Engineer: How does the starting design, a 93-residue minibinder, sit on its target, a putative isomerase?

Target sequence: MAEPVKIKIWSDYVCPFCMLAEGPLEEAIKDVGGEVEVEWMPFELRPHPQPTLRPEDAYLPSIWERAVYPMARRLGVDITLPAVSPQPYTALAFEGYQYAAEHGLGTAYNQRMFRAFFQENQDLGQIDVLVALAGEIGLDEAGFRAALADGTYRARHQEALREAAAHRVQSVPTLLVGDIRIEGVPRPAQLRKAILDARAQQAEGVVYGASCGIDGSC

Starting binder: GLSREEAIELALEAFREEAKDIASEEEIEDGADLLRLSFEQGDPGYLPNLIYVALQGAEVPDDLVELYDFFGRIHRAIFDGRYDEAAEIIRAR

Computed backbone of the complex, before any changes:
Amino acid sequence: MAEPVKIKIWSDYVCPFCMLAEGPLEEAIKDVGGEVEVEWMPFELRPHPQPTLRPEDAYLPSIWERAVYPMARRLGVDITLPAVSPQPYTALAFEGYQYAAEHGLGTAYNQRMFRAFFQENQDLGQIDVLVALAGEIGLDEAGFRAALADGTYRARHQEALREAAAHRVQSVPTLLVGDIRIEGVPRPAQLRKAILDARAQQAEGVVYGASCGIDGSC
Amino acid sequence: GLSREEAIELALEAFREEAKDIASEEEIEDGADLLRLSFEQGDPGYLPNLIYVALQGAEVPDDLVELYDFFGRIHRAIFDGRYDEAAEIIRAR
């Protein structure tokens, strides 16, 4: 059995292009078949104390009108520029991701965060908001709140952020498919090719690792 | 050393040069306006998506990695206040 191809995707909950990447990712995985593992990795576009963006300033409405909305229409995604101002810092939401992932609900948590921000105009910087959202996906609200309040996952989140730096990730979404890097919202064909190429490289490595004799013969 | 505004203008000039054989004059100007807002107010984190959109056209290659890296390094330098470095990146191309 071939090992699953691993895809790492760096994202931030305030990045609309990261939400837009969900569809192309799912389409490509469905199309190639076989096992693919997706790991969502954190990236903070504007970590505290850097000032965050405001939807009432010119930048966000312009970017959304000229890039985000057209792309969303092409992809069939329901997304709206949130009125939350300033946009939230996302570190606490990412600490919540570590909790959710430990309970097997990391993907569901990410999907819920994107919908809450981009479809429901909820402030992901507020602990009460995050706790309610965690409860909606089946996490224990009291445990989740305690973990965020106590900073239980802060160190793990900081360690995960260092992985972005180690891979020189500077934009989101960024995907790493085996050794193949894709920056920006992937096209399904581009992603399918990357998965198939990574799969071929893995099969070659497995054959050499598994079939070489003790004397080094292949 | 270069001011922030001067570094941004150099980056936009580099964009127009890169786009001249890819897009119409109107599309290039729309793209440059979008990228100006990004360099002035945004952060590098969106830039590959914005470059792709700014180069709207059926003939845009699937592999834009070189352009994303080029403009990403420029944007990061401008964002961090390293304006002379942004100019060096542009001149080296």

Analyst: All structures and binding outcomes here are computed, not measured. The binder's third helix lies against target loops, with its Tyr46 on target Pro16, Phe17 and Leu45, and its Gly45 and Asn49 hydrogen-bonding to the target backbone. Its second helix meets target Tyr59 and Arg66, and its fourth reaches target Glu183.

Engineer: The first step mutates the binder's leucine 37 to glutamine, proline 48 to aspartate and aspartate 62 to glutamate. What happens?

Analyst: It ranks far lower, and no reliable pose emerges. Binder Pro48 originally rests on target Ser171 and Glu183, so an aspartate might be repelled, though any of the three mutations could be responsible.

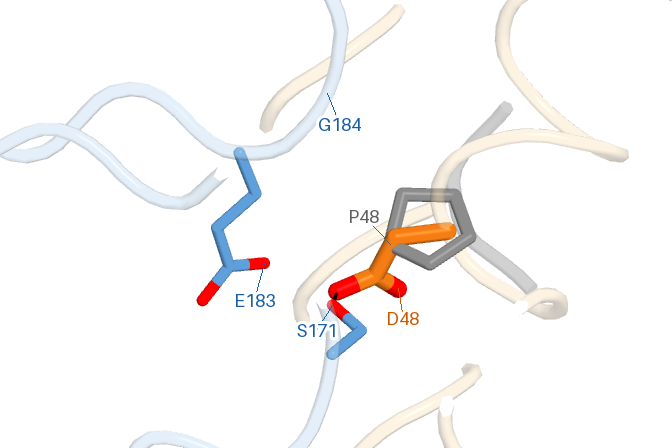
Proline 48 to aspartate near target Ser171 and Glu183, with the old side chain gray, the new orange and target residues blue. Dashes in these pictures mark polar contacts in a single prediction; only those that persist from model to model count as bonds in the text.

Engineer: What about valine 53 to tyrosine?

Analyst: That is far inferior by the score. This third-helix position trades contact with target Ala67 for Met71, and binder Asp69 ends up near the similarly charged target Glu183. The ring may be too bulky to seat properly.

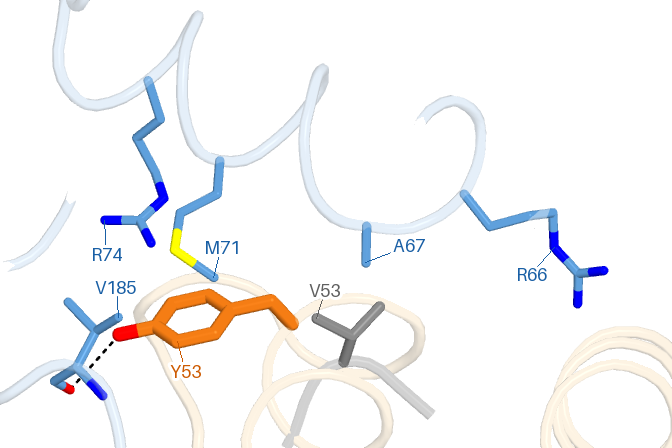
Valine 53 to tyrosine beside target Ala67 and Met71.

Engineer: Aspartate 33 to glutamate, leucine 37 to tryptophan and aspartate 43 to tyrosine?

Analyst: They are predicted to be very harmful, leaving the placement uncertain. The first two positions only graze the target, but tyrosine cannot replace binder Asp43's salt bridge to target Arg46, a possible contributor.

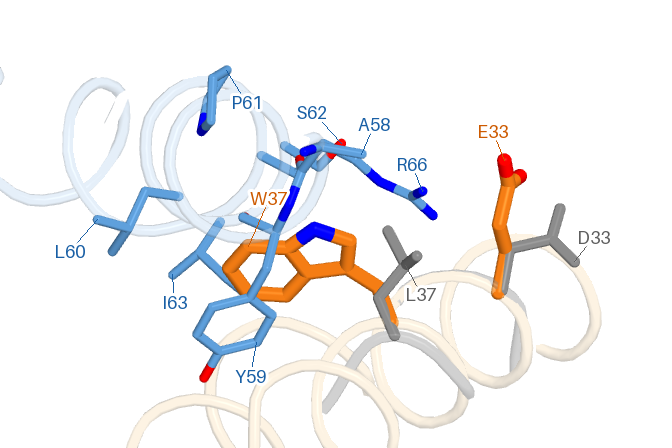
Leucine 37 to tryptophan and aspartate 33 to glutamate, overlaid on the earlier pose near target Tyr59, Ser62 and Arg66.

Engineer: Suppose valine 53 to tyrosine comes with tyrosine 68 to glutamate.

Analyst: The pair ranks lower, though less drastically than the tyrosine alone. Binder Tyr53 now touches both target Ala67 and Met71, while Glu68 largely lets go of target Glu183. Replacing the fourth-helix ring seems to soften the loss, but the start remains the incumbent.

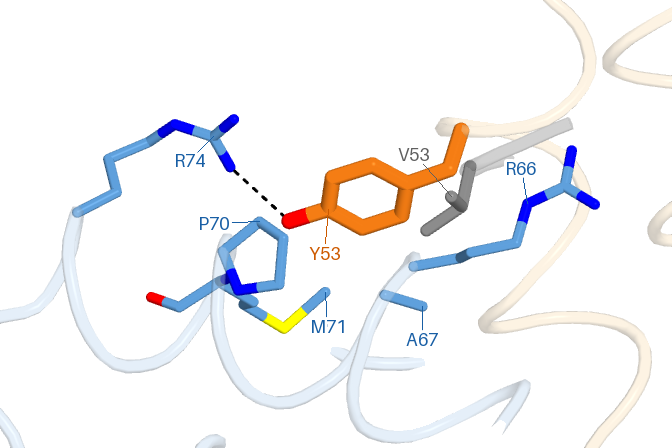
Valine 53 to tyrosine near target Ala67, Pro70 and Met71.

Engineer: And aspartate 43 to glutamate with aspartate 62 to tryptophan?

Analyst: This is superior by the score and becomes the incumbent. In its loop, binder Glu43 keeps the salt bridge to target Arg46, and adds packing on Leu45 and a backbone hydrogen bond with Tyr59. Binder Trp62 gives up the salt bridge to target Arg187 and finds no stable partner. Glutamate's extra reach is a plausible cause, though it is not isolated.

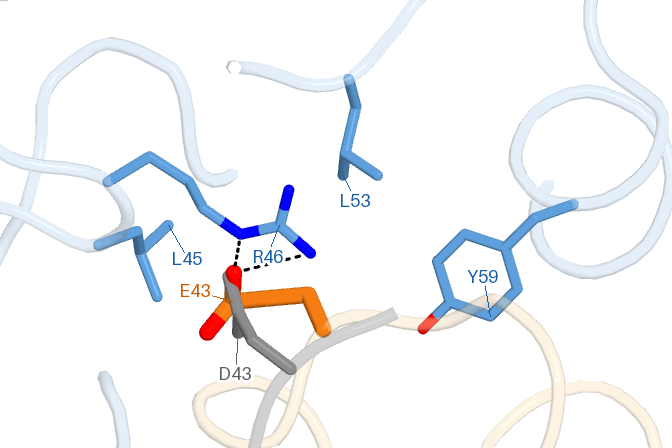
Aspartate 43 to glutamate among target Leu45, Arg46 and Tyr59.

Engineer: Next, aspartate 30 to phenylalanine and leucine 34 to valine?

Analyst: The design ranks lower. On the second helix, Val34 still lies against target Arg66, but Phe30 loses the backbone hydrogen bond to it. An acid probably suits that positive neighbor better.

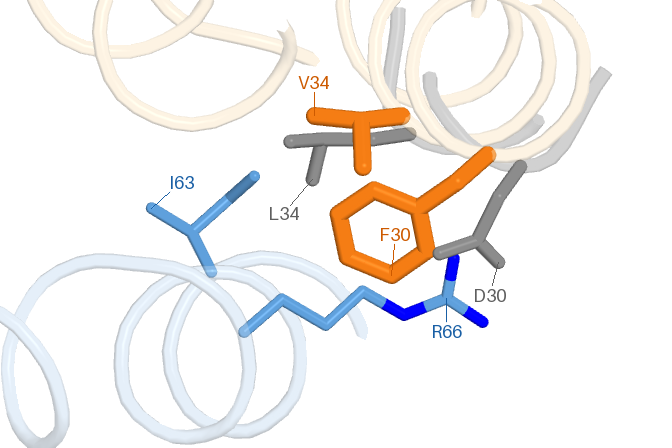
Leucine 34 to valine and aspartate 30 to phenylalanine near target Ile63 and Arg66.

Engineer: How about aspartate 33 to glutamate, leucine 37 to phenylalanine and arginine 73 to methionine?

Analyst: The prediction is that they are harmful. Binder Phe37 spreads from target Tyr59 onto Ala58 and Ser62, while the other two stay peripheral. However, binder Asp30 loses its hydrogen bond to target Arg66, and binder Tyr46 leaves target Ile63, perhaps outweighing the added packing.

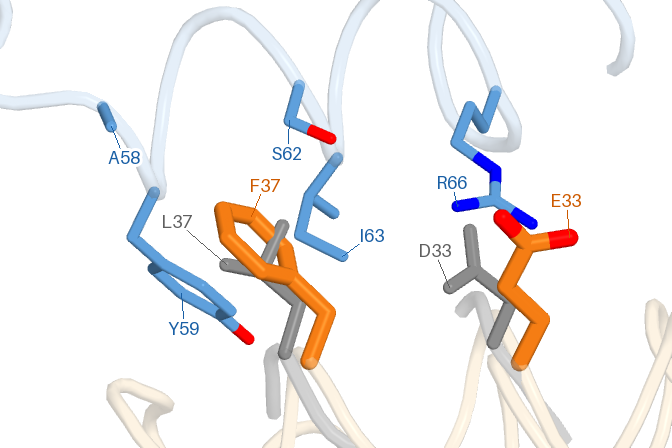
Leucine 37 to phenylalanine and aspartate 33 to glutamate near target Ala58, Tyr59, Ser62 and Arg66.

Engineer: Valine 53 to tryptophan?

Analyst: It is inferior by the score. The ring keeps target Ala67, reaches Pro70 and Arg74, and hydrogen-bonds to the Arg66 backbone. Those gains don't explain the drop, but together with tyrosine, this suggests the site prefers something compact.

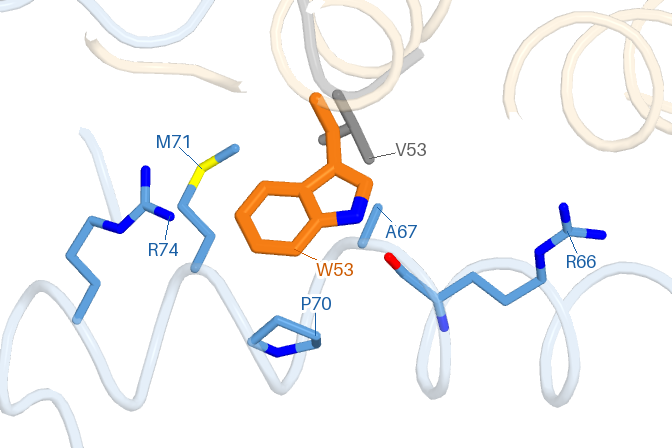
Valine 53 to tryptophan among target Arg66, Ala67, Pro70 and Arg74.

Engineer: What does leucine 47 to methionine do?

Analyst: It is predicted to be helpful and joins the incumbent. Neither side chain at this third-helix position holds a lasting target contact, and binder Gly42 loses a backbone hydrogen bond to target Arg46. The contacts leave the gain unexplained.

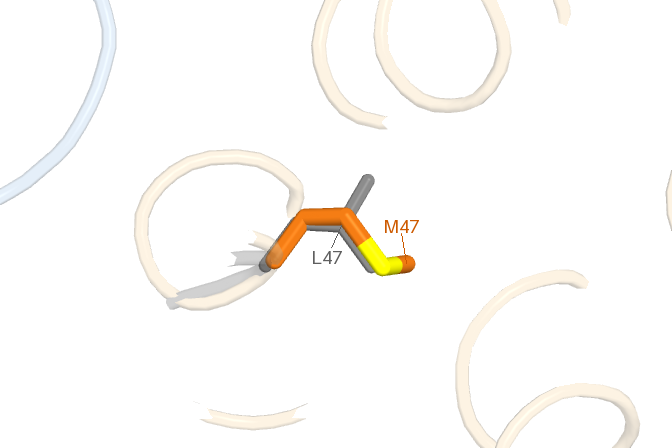
Leucine 47 to methionine, with no target residue close enough to draw.

Engineer: Now glutamate 43 to aspartate with tyrosine 46 to phenylalanine?

Analyst: They rank much lower. Binder Asp43 keeps the salt bridge but loses the hydrogen bond with target Tyr59. Lacking a hydroxyl, binder Phe46 cannot bond to the target's Val14 backbone, and it also leaves Pro16 and Tyr59. Both losses may matter.

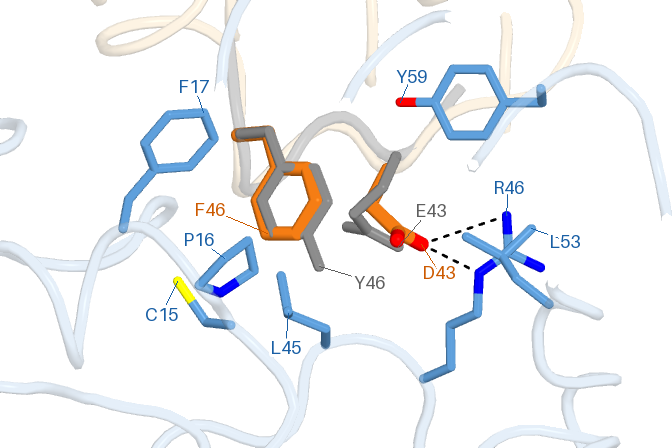
Tyrosine 46 to phenylalanine and glutamate 43 to aspartate near target Pro16, Phe17, Arg46 and Tyr59.

Engineer: Aspartate 30 to tyrosine, leucine 34 to methionine and glutamine 41 to lysine?

Analyst: The trio is far inferior by the score, with no dependable pose to inspect. All three sit on the second helix, where they contacted target Arg66 or Tyr59. Removing the acid that pairs with Arg66 is one possible cause.

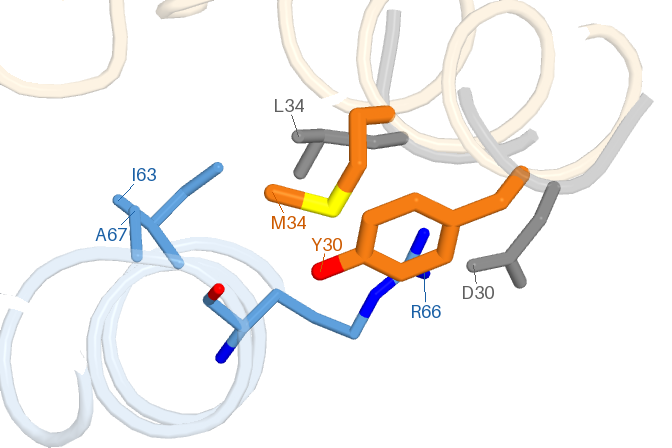
Aspartate 30 to tyrosine and leucine 34 to methionine, overlaid on the earlier pose near target Ile63 and Arg66.

Engineer: And glutamate 43 to aspartate with asparagine 49 to aspartate?

Analyst: That ranks lower. Binder Asp49 keeps the hydrogen bond to the target's Val185 backbone but loses the one to Val172, perhaps because aspartate lacks the amide's hydrogen donor. Binder Asp43 again misses target Tyr59, and binder Tyr46 loses its bond to target Val14.

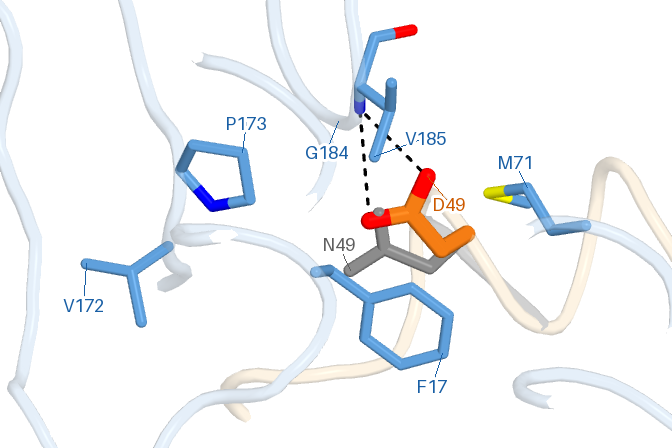
Asparagine 49 to aspartate near target Phe17, Val172 and Val185.

Engineer: What of aspartate 30 to glutamate and leucine 50 to isoleucine?

Analyst: They are predicted to be neutral, so the incumbent stays. Binder Ile50 settles on target Ile63, which leucine only brushed. Binder Glu30 keeps the backbone hydrogen bond to target Arg66 without the salt bridge, and binder Tyr46 loses its bond to target Val14. Gains and losses may cancel.

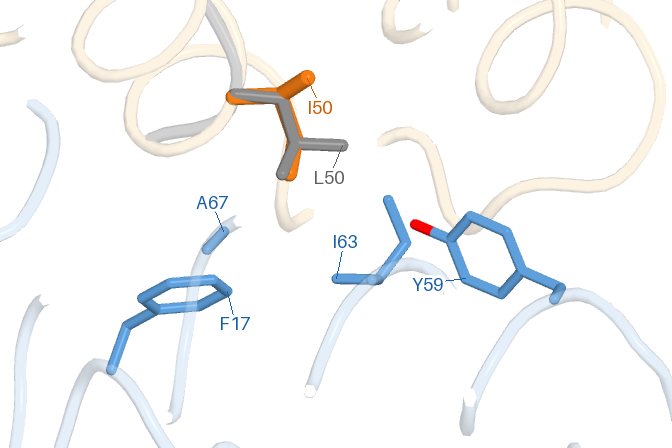
Leucine 50 to isoleucine near target Phe17 and Ile63.

Engineer: Tryptophan 62 to aspartate, valine 65 to leucine and tyrosine 68 to alanine?

Analyst: This ranks higher, and all three carry forward. Binder Asp62 drops tryptophan's contact with target Gln190, while the longer Leu65 reaches Ile182 on a target strand. Binder Tyr52 moves from target Met71 onto Glu183 and Gly184, hydrogen-bonding to the Glu183 backbone. The small Ala68 may make room for that, though the credit cannot be divided.

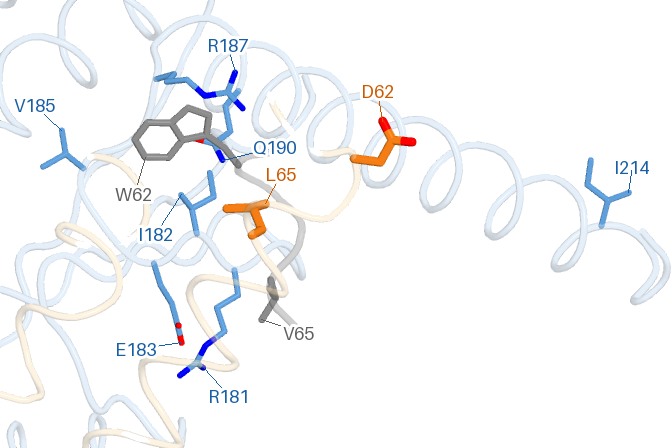
Valine 65 to leucine and tryptophan 62 to aspartate near target Ile182, Glu183 and Gln190.

Engineer: Then asparagine 49 to valine and phenylalanine 79 to tyrosine?

Analyst: Their predicted effect is very harmful. Binder Val49 still touches target Phe17, but its nonpolar side chain forfeits both backbone hydrogen bonds, which is probably costly. On the fourth helix, Tyr79 gains a hydrogen bond to target Gln50 but leaves Arg46.

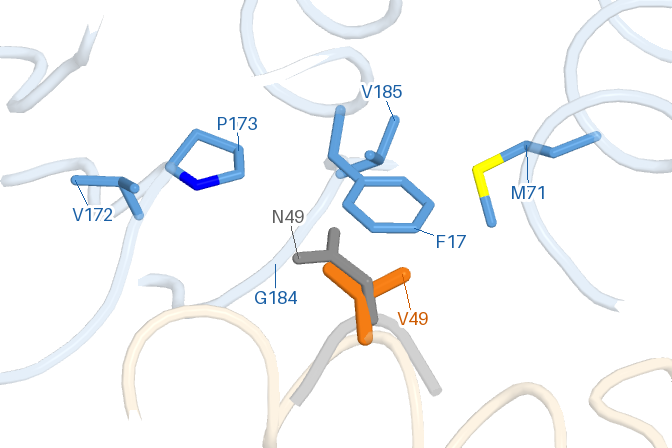
Asparagine 49 to valine beside target Phe17, Val172 and Val185.

Engineer: Leucine 34 to tryptophan, glutamate 43 to methionine and alanine 68 to serine?

Analyst: By the score, that is far inferior. The pose shifts, with binder Trp34 adding contacts to target Ser62 and Ile63, and Ser68 making no stable contact. Binder Met43 packs on target Leu45, Arg46 and Leu53 but loses the salt bridge and hydrogen bond. Packing seems a poor substitute for charge here.

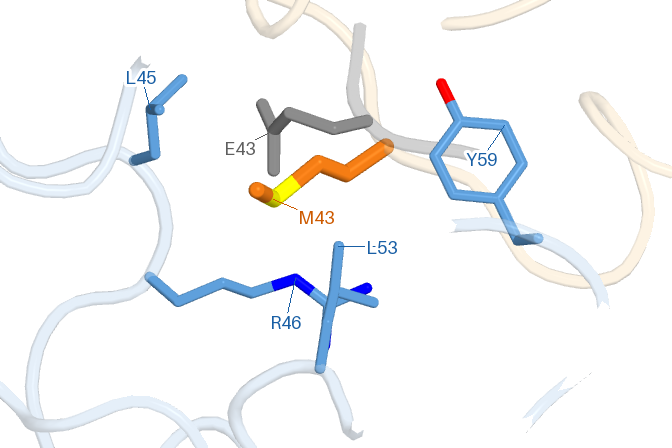
Glutamate 43 to methionine near target Leu45, Arg46 and Leu53.

Engineer: Glutamine 41 to tryptophan with proline 48 to glutamate?

Analyst: The pair ranks far lower and yields no trustworthy pose. Binder Gln41 only skims target Ala58 and Tyr59. Replacing Pro48 again puts an acid where it would face target Glu183, suggesting repulsion, though neither acid is tested alone.

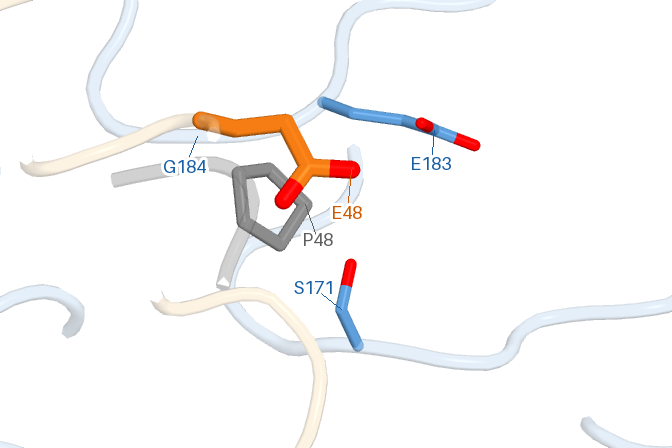
Proline 48 to glutamate near target Ser171 and Glu183.

Engineer: And phenylalanine 79 to tryptophan?

Analyst: It is predicted to be harmful. The larger ring stays on target Arg46 but loses Gln50, and binder Tyr46 slips off target Ile63. Phenylalanine appears to fit this spot better.

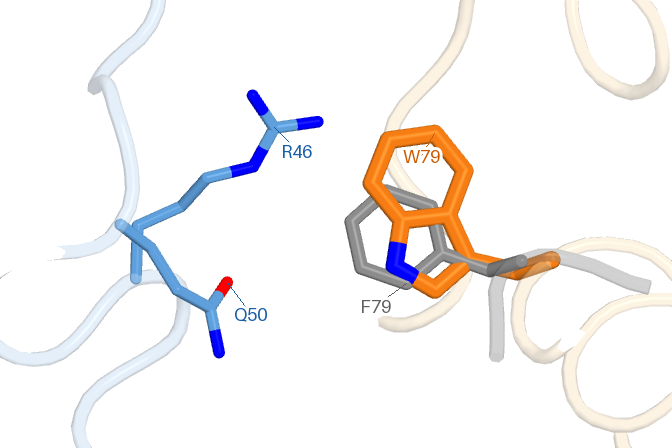
Phenylalanine 79 to tryptophan beside target Arg46 and Gln50.

Engineer: Which design is best overall?

Analyst: The incumbent, which ranks far higher than the start and has a confidently predicted interface. It carries aspartate 43 to glutamate, leucine 47 to methionine, valine 65 to leucine and tyrosine 68 to alanine, with position 62 back to aspartate.

Final binder: GLSREEAIELALEAFREEAKDIASEEEIEDGADLLRLSFEQGEPGYMPNLIYVALQGAEVPDDLLELADFFGRIHRAIFDGRYDEAAEIIRAR

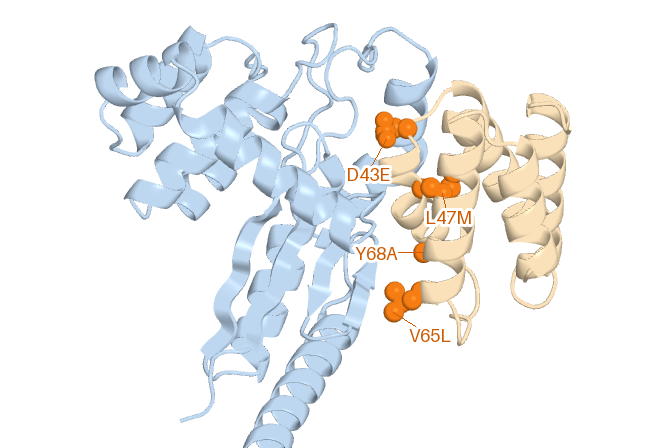
The final complex, with the target pale blue, the binder pale orange and side chains that differ from the start as orange spheres.

Engineer: So what does this target want from a binder?

Analyst: The predictions favor a polar anchor at binder position 49, an asparagine bonding to the target's Val172 and Val185 backbone, beside a tyrosine at 46 that covers target Pro16 and Phe17 and bonds to Val14. They favor acids facing the target's arginines, with binder Glu43 at Arg46 and binder Asp30 at Arg66. Binder Tyr52 and Leu65 cover the target strand around Ile182 and Glu183, with a small residue at 68, while binder Phe79 rests on target Arg46 and Gln50. Methionine is preferred at 47, for unclear reasons.

They disfavor large rings at binder position 53, tryptophan at 79 and, less certainly, acids replacing Pro48 or the loss of charge at 43. Extra contacts tend not to pay when the existing hydrogen bonds are lost.